# Minibinder design against a Bacteroidales RNA polymerase alpha C-terminal domain-containing protein

The target is a DNA-directed RNA polymerase subunit alpha C-terminal domain-containing protein from Bacteroidales.

Target sequence: MAKLFSASIVDFDVPMRIAIPLDNAGIRRIGDLVSLTRKELLQVQRLGEKSVDEIERILDRFGLSLGMSMQ

Starting binder sequence: NNVPDEELTPEERHARAFNDAVKLSMRVARERYAEVRGSGVRRIVMRRLVEKHKRKARQDFREVSEEAADGLARGFSKELDKQVAAIM

Predicted starting complex, target first:
Amino acid sequence: MAKLFSASIVDFDVPMRIAIPLDNAGIRRIGDLVSLTRKELLQVQRLGEKSVDEIERILDRFGLSLGMSMQ
Amino acid sequence: NNVPDEELTPEERHARAFNDAVKLSMRVARERYAEVRGSGVRRIVMRRLVEKHKRKARQDFREVSEEAADGLARGFSKELDKQVAAIM
């Protein structure tokens, strides 16, 4: 789990069109991504509901979700 | 640039997709270059990264335009090779 959270979003199966706005917002590791809620992620420029839905589907394949506690 | 794709001409959509992909790939490449020590190992790591990003970008370009994807991918490959060579 901890090693997975250190993984780069670019190294995950995330298409560049989604990785780019995440990177622009400083969201670059899986741990960064899962610490955000869906509502917070929708505030990122160039990310709409379809992109966030796709992010949730990608995370689900690895047993992850948005809004996870990182404590 | 927050302009929706619907408000861009095809040429503008292609340019944005191309420039965005180069920008992301080079930020990652610079980060990886700084992390790896040893010129021989670094060359191998950077080669693998470049090939991976060429594949990812091609998939992205197909979503933008099936018709333009090959041209965009070829241009991206040339540009990425050039910029990575410049930092090595």

All structures and binding outcomes here are computed by a model, not measured.

## Design 1

The binder receives p.Leu24Glu, p.Glu35Ser and p.Lys56Arg. Leu24 packs against target Val10, Met16, Ile20 and Asp23, Glu35 grazes target Arg29, and Lys56 touches target Met16 and hydrogen-bonds to the Val14 backbone. Modeling suggests a large loss of affinity. No reliable pose emerges, perhaps because Glu24 brings charge into a mostly hydrophobic patch.

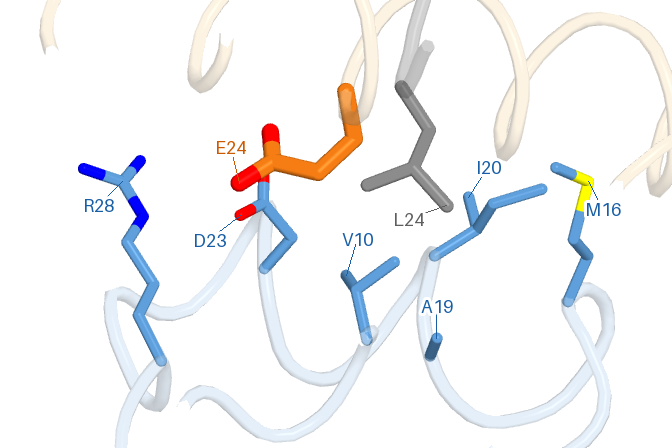
Mutation p.Leu24Glu overlaid on the parent's pose, with the old side chain gray, the new one orange and target residues, including Val10, Met16 and Ile20, blue. Dashes in these pictures mark polar contacts in a single prediction; some don't hold up in repeat predictions, and the text doesn't count them.

## Design 2

This design combines p.Asp20Glu, p.Lys56Glu and p.Ala57Leu. Binder Asp20 touches target Ile20 and pairs with Arg46, while binder Lys56 and Ala57 rest on target Met16. Predicted affinity falls sharply. The placement is uncertain; charge reversal near the target's acidic loop and crowding at Met16 are both possible causes.

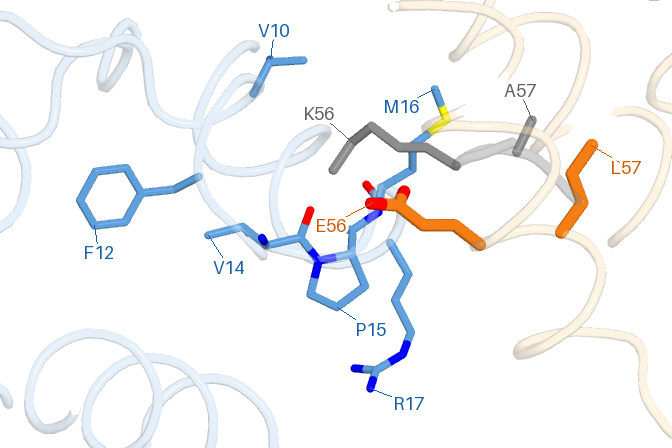
Mutations p.Lys56Glu and p.Ala57Leu overlaid on the parent's pose near target Val14 and Met16.

## Design 3

The mutations are p.Arg27Tyr, p.Glu35Thr and p.Lys56Ala. Binder Arg27 forms a salt bridge with target Asp23 and lies against the like-charged Arg28; Glu35 and Lys56 sit as in design 1. The expected effect on affinity is strongly detrimental. The model finds no convincing complex, possibly because the salt bridge and Lys56's hydrogen bond go together.

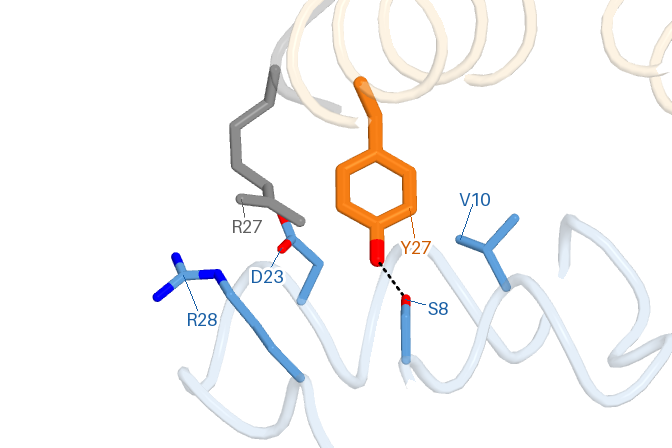
Mutation p.Arg27Tyr near target Asp23 and Arg28.

## Design 4

Here p.Arg27His accompanies p.Asp60Glu. Binder Arg27 pairs with target Asp23, and Asp60 packs on target Met16 and Arg17, hydrogen-bonding to the latter's backbone. Predicted affinity is greatly diminished versus the parent. With no dependable pose, one can only infer that histidine may be too short and weakly charged, or glutamate too long.

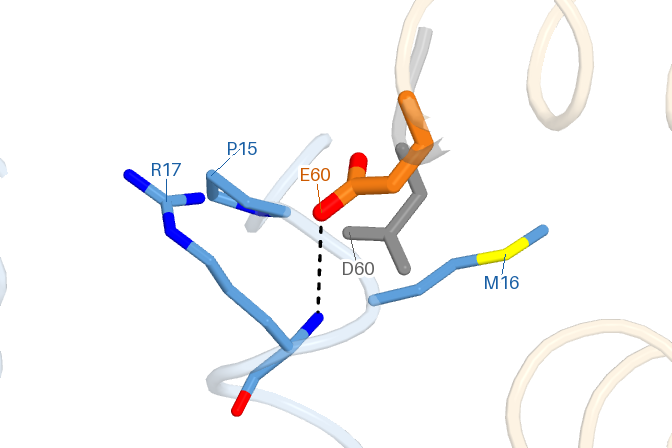
Mutation p.Asp60Glu beside target Met16 and Arg17.

## Design 5

Mutations p.Glu31Lys and p.Glu63Leu replace binder glutamates that form salt bridges with target Arg29 and Arg17, respectively. The computed consequence for complex formation is a large loss. The binder has no settled position, plausibly because both pairings vanish and Lys31 repels the target's arginine.

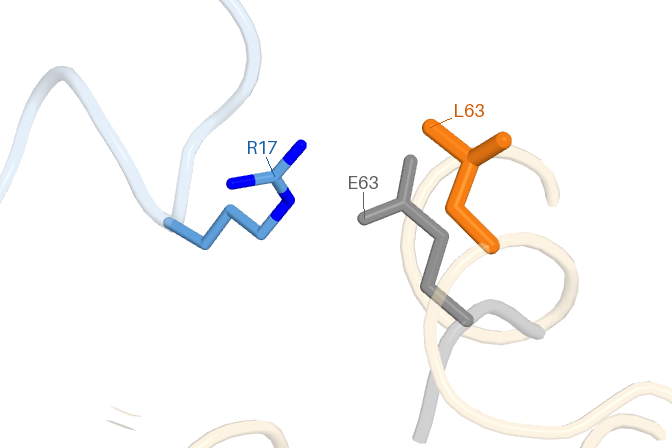
Mutation p.Glu63Leu beside target Arg17.

## Design 6

The single mutation p.Leu24Tyr changes the helix 1 leucine lying on target Val10, Met16, Ile20 and Asp23. The model suggests that it enhances recognition of the target, and this design becomes the parent. Tyr24 trades Val10 for target Ala19 and keeps the other contacts, while binder Lys56 gains a salt bridge to target Asp13. The broad ring probably covers this helical surface better.

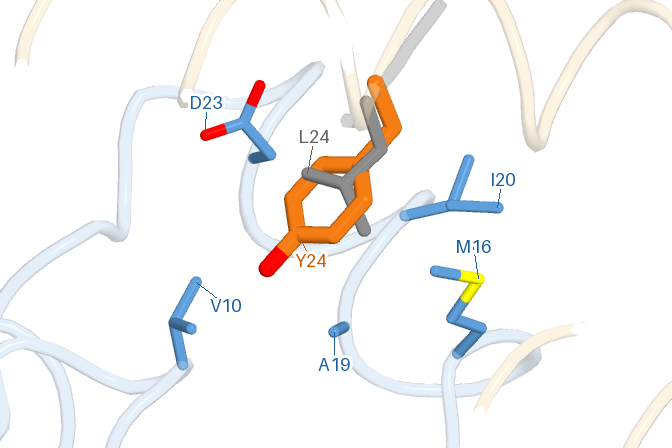
Mutation p.Leu24Tyr among target Val10, Met16, Ala19, Ile20 and Asp23.

## Design 7

This design carries p.Ala21Leu, p.Glu31Gln and p.Glu63Ile. Binder Ala21 brushes target Met16 and Ile20, and the glutamates pair with target Arg29 and Arg17. Modeling suggests that the binder loses much of its affinity. No trustworthy pose results. As in design 5, both salt bridges are removed, and Leu21 may also lack room.

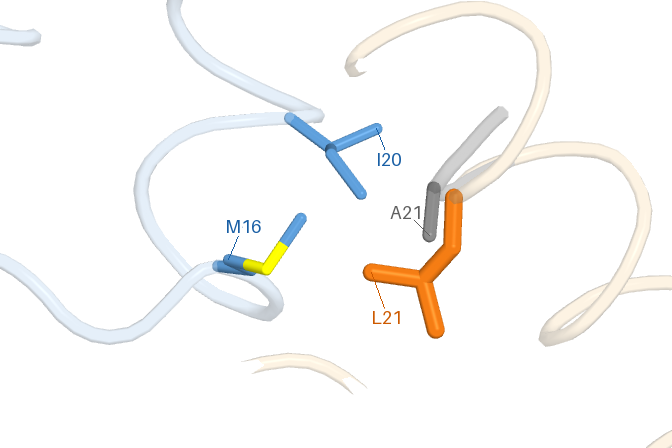
Mutation p.Ala21Leu beside target Met16 and Ile20.

## Design 8

Mutations p.Arg27Phe, p.Glu35Met and p.Lys52Met replace binder residues that, in this parent, form salt bridges with target Asp23, Arg29 and Asp11, respectively. With these introduced, modeled affinity drops steeply. The docking is unresolved, and the added hydrophobic surface seems a poor substitute for charge pairing.

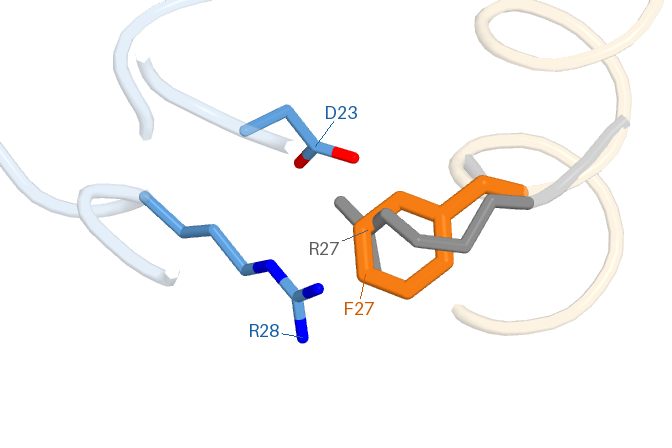
Mutation p.Arg27Phe overlaid on the parent's pose near target Asp23 and Arg28.

## Design 9

Here p.Tyr24Met joins p.Lys52His. Binder Tyr24 covers target Met16, Ala19, Ile20 and Asp23, and Lys52 pairs with target Asp11. The predicted effect is severely detrimental. The model cannot place the binder reliably; losing the ring, the positive charge or both could be responsible.

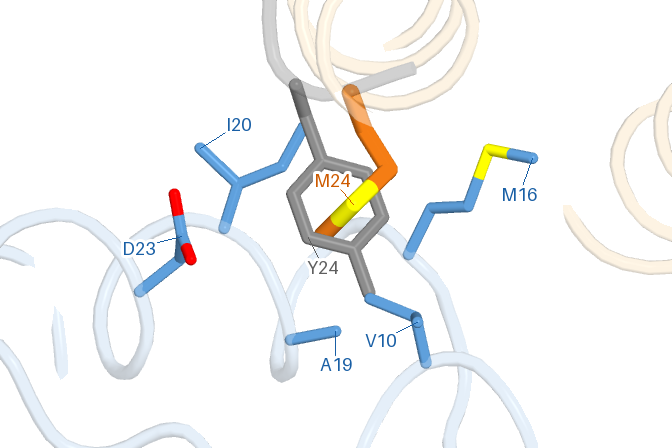
Mutation p.Tyr24Met near target Met16, Ala19, Ile20 and Asp23.

## Design 10

Mutations p.Ala21Leu, p.Tyr24Ile and p.Val28Tyr all lie on helix 1. Binder Ala21 and Tyr24 face target Met16 and Ile20, and Val28 packs on target Val10. Computed affinity ends far below the parent's. No clear pose forms, which may mean this patch is sensitive to shape as well as hydrophobicity.

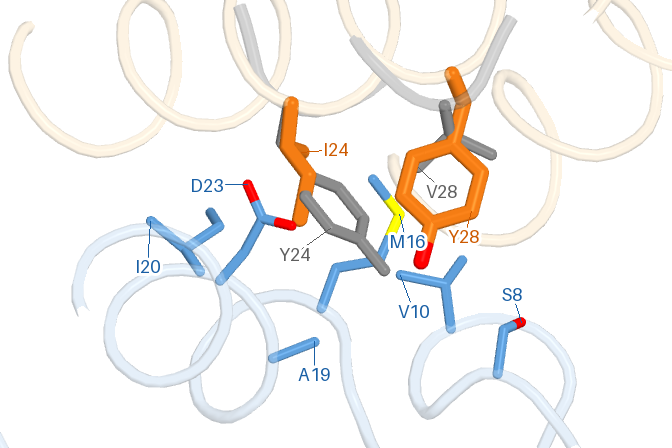
Mutations p.Tyr24Ile and p.Val28Tyr near target Val10, Met16 and Ile20.

## Design 11

Helix 2 receives p.Lys52Arg, p.Lys56Leu and p.Asp60Tyr. Binder Lys52 pairs with target Asp11, Lys56 contacts target Asp13, Val14 and Met16, and Asp60 contacts target Met16 and Arg17. The predicted consequence for complex formation is a gain, making this the parent.

Arg52 takes over the salt bridge to target Asp13 and hydrogen-bonds to the Val10 backbone. Leu56 packs on target Asp13 and Met16, and Tyr60 on Met16, Arg17 and Ile20. Extra nonpolar packing may outweigh the backbone hydrogen bonds lost at 56 and 60, though no mutation can be credited alone.

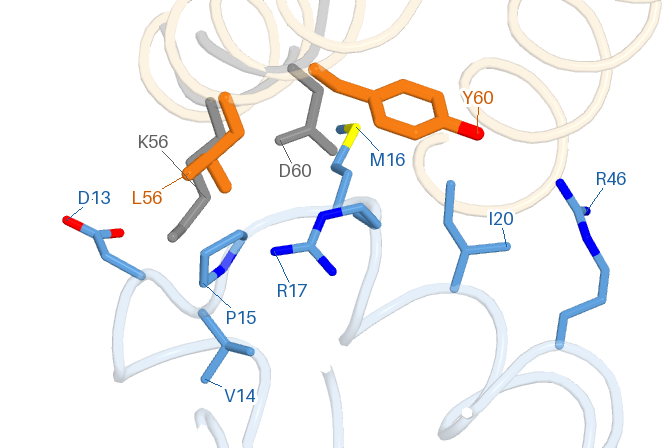
Mutations p.Asp60Tyr and p.Lys56Leu near target Asp13, Met16, Arg17 and Ile20.

## Design 12

Mutation p.Tyr24Phe removes the hydroxyl from the ring covering target Met16, Ala19, Ile20 and Asp23. The model suggests that recognition is essentially unaffected, and the parent stays. Phe24 keeps those contacts and adds target Val10, so the ring appears to matter more than the hydroxyl.

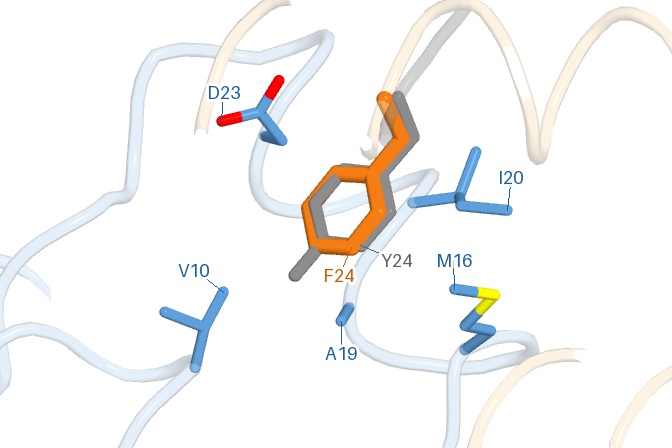
Mutation p.Tyr24Phe among target Val10, Met16, Ala19, Ile20 and Asp23.

## Design 13

Mutation p.Arg55Asn alters a binder residue that only skims target Asp13. Modeling suggests that affinity is about retained, and the mutation is not carried forward. Asn55 makes no lasting contact, while binder Asp5 gains a salt bridge to target Arg46. Position 55 seems peripheral in this parent.

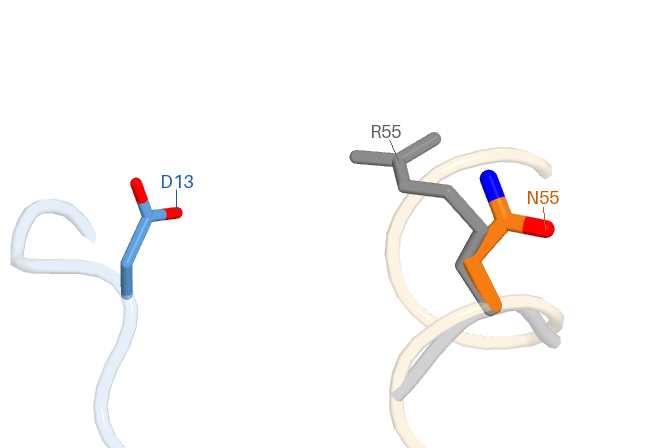
Mutation p.Arg55Asn near target Asp13.

## Design 14

This design pairs p.Arg16Asp with p.Tyr60Lys. Binder Arg16 lies against the like-charged target Arg46, and Tyr60 spans target Met16, Arg17 and Ile20. Predicted affinity falls heavily.

Asp16 makes no stable contact, and Lys60 keeps target Met16 and Ile20 but loses Arg17, which may repel it. Binder Arg52 now touches target Asp11, but binder Asp20 loses target Ile20 and Arg46, and binder Asn2 loses target Gln45.

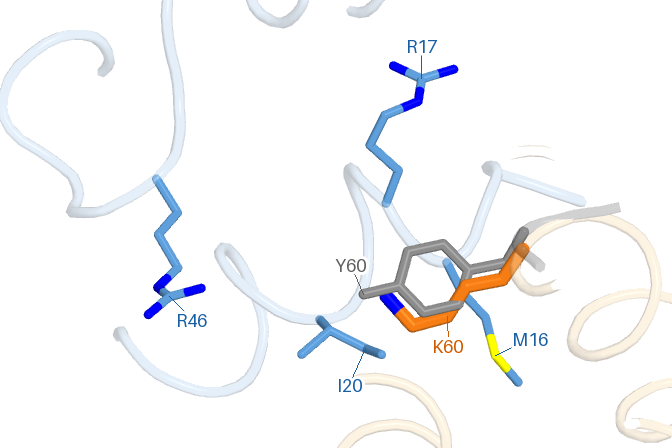
Mutation p.Tyr60Lys near target Met16, Arg17, Ile20 and Arg46.

## Design 15

The mutations are p.Arg42Ala and p.His53Leu. Binder Arg42 has no persistent target contact, and His53 packs on target Met16. The expected effect on affinity is beneficial, and this design becomes the parent.

Ala42 stays off the target, and Leu53 only grazes target Val10 and Met16. Binder Leu49 gains packing on target Val10, while Asn2 loses target Gln45. Helix 2 may seat better, but these contacts do not clearly explain the gain.

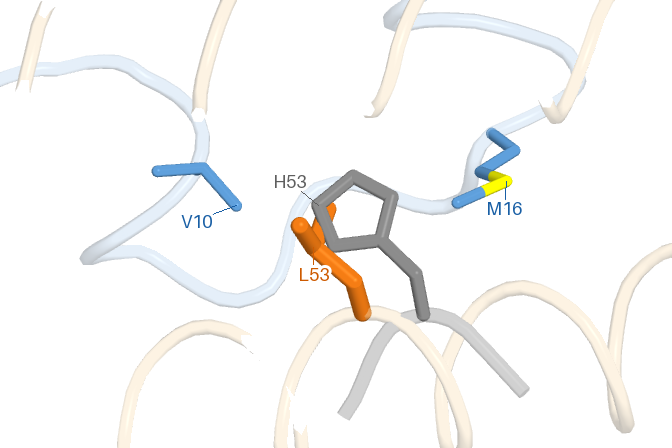
Mutation p.His53Leu near target Val10 and Met16.

## Design 16

Here p.Arg27Phe accompanies p.Ala57Gln. Binder Arg27 contacts target Asp23 and Arg28, and Ala57 sits on target Met16. Predicted affinity is much diminished versus the parent. Phe27 retains only Arg28, and Gln57 still touches Met16. The lost Asp23 salt bridge is a likely cause, though added bulk at 57 may contribute.

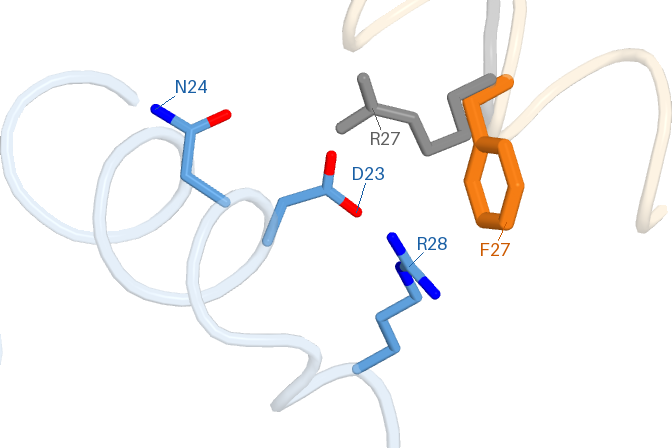
Mutation p.Arg27Phe near target Asp23 and Arg28.

## Design 17

This design combines p.Arg52Phe and p.Glu63Ser. Binder Arg52 packs on target Val10 and pairs with Asp13, while Glu63 pairs with target Arg17. The model suggests that the mutations hinder recognition.

Phe52 keeps only Val10, and Ser63 has no regular contact. Binder Leu49 also loses target Val10, and Arg55 and Leu56 lose target Asp13. Removing the salt bridges probably loosens helix 2.

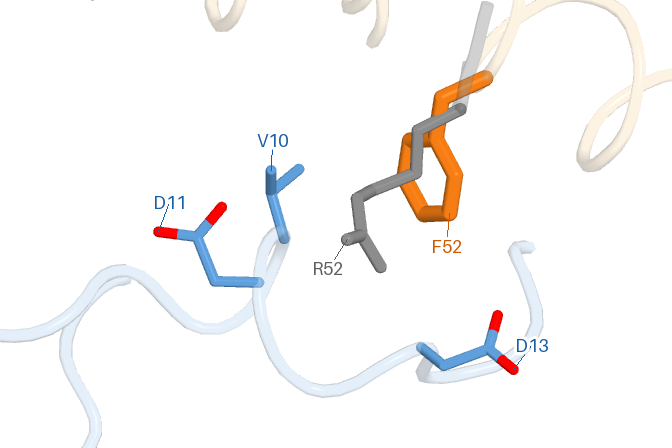
Mutation p.Arg52Phe near target Val10, Asp11 and Asp13.

## The resulting binder

Design 15 is best overall, carrying p.Leu24Tyr, p.Arg42Ala, p.Lys52Arg, p.His53Leu, p.Lys56Leu and p.Asp60Tyr. It is predicted to bind far better than the starting binder, with a confidently modeled interface.

Final sequence: NNVPDEELTPEERHARAFNDAVKYSMRVARERYAEVRGSGVARIVMRRLVERLKRLARQYFREVSEEAADGLARGFSKELDKQVAAIM

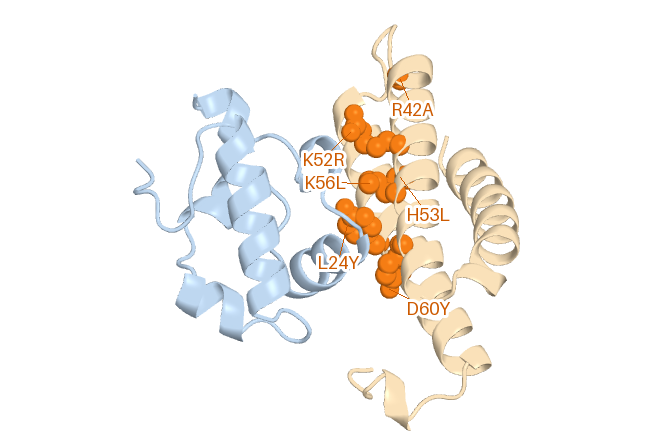
The final complex, with the target pale blue, the binder pale orange and side chains that differ from the start as orange spheres.

## What the target wants from a binder

The predictions favor hydrophobic cover over target Val10, Met16, Ala19 and Ile20. Tyrosine or phenylalanine at binder position 24 has the clearest support, since each was tested alone. Tyr60 and Leu56 extend the cover, with Val28, Leu49 and a small Ala57 completing it.

Around this patch, the predictions favor complementary charges: binder Arg27 for target Asp23, Arg52 for Asp13, Glu31 and Glu35 for Arg29, and Glu63 for Arg17. The final model also pairs binder Asp5 with target Arg46, Arg32 with Asp11 and Arg55 with Asp13.

The predictions disfavor replacing the charges at binder positions 27, 31, 35 and 63, neutralizing 52, enlarging 21, 28 or 57, and placing glutamate at 24 or lysine at 60. These warnings all come from combined mutations, so each individual cost remains uncertain.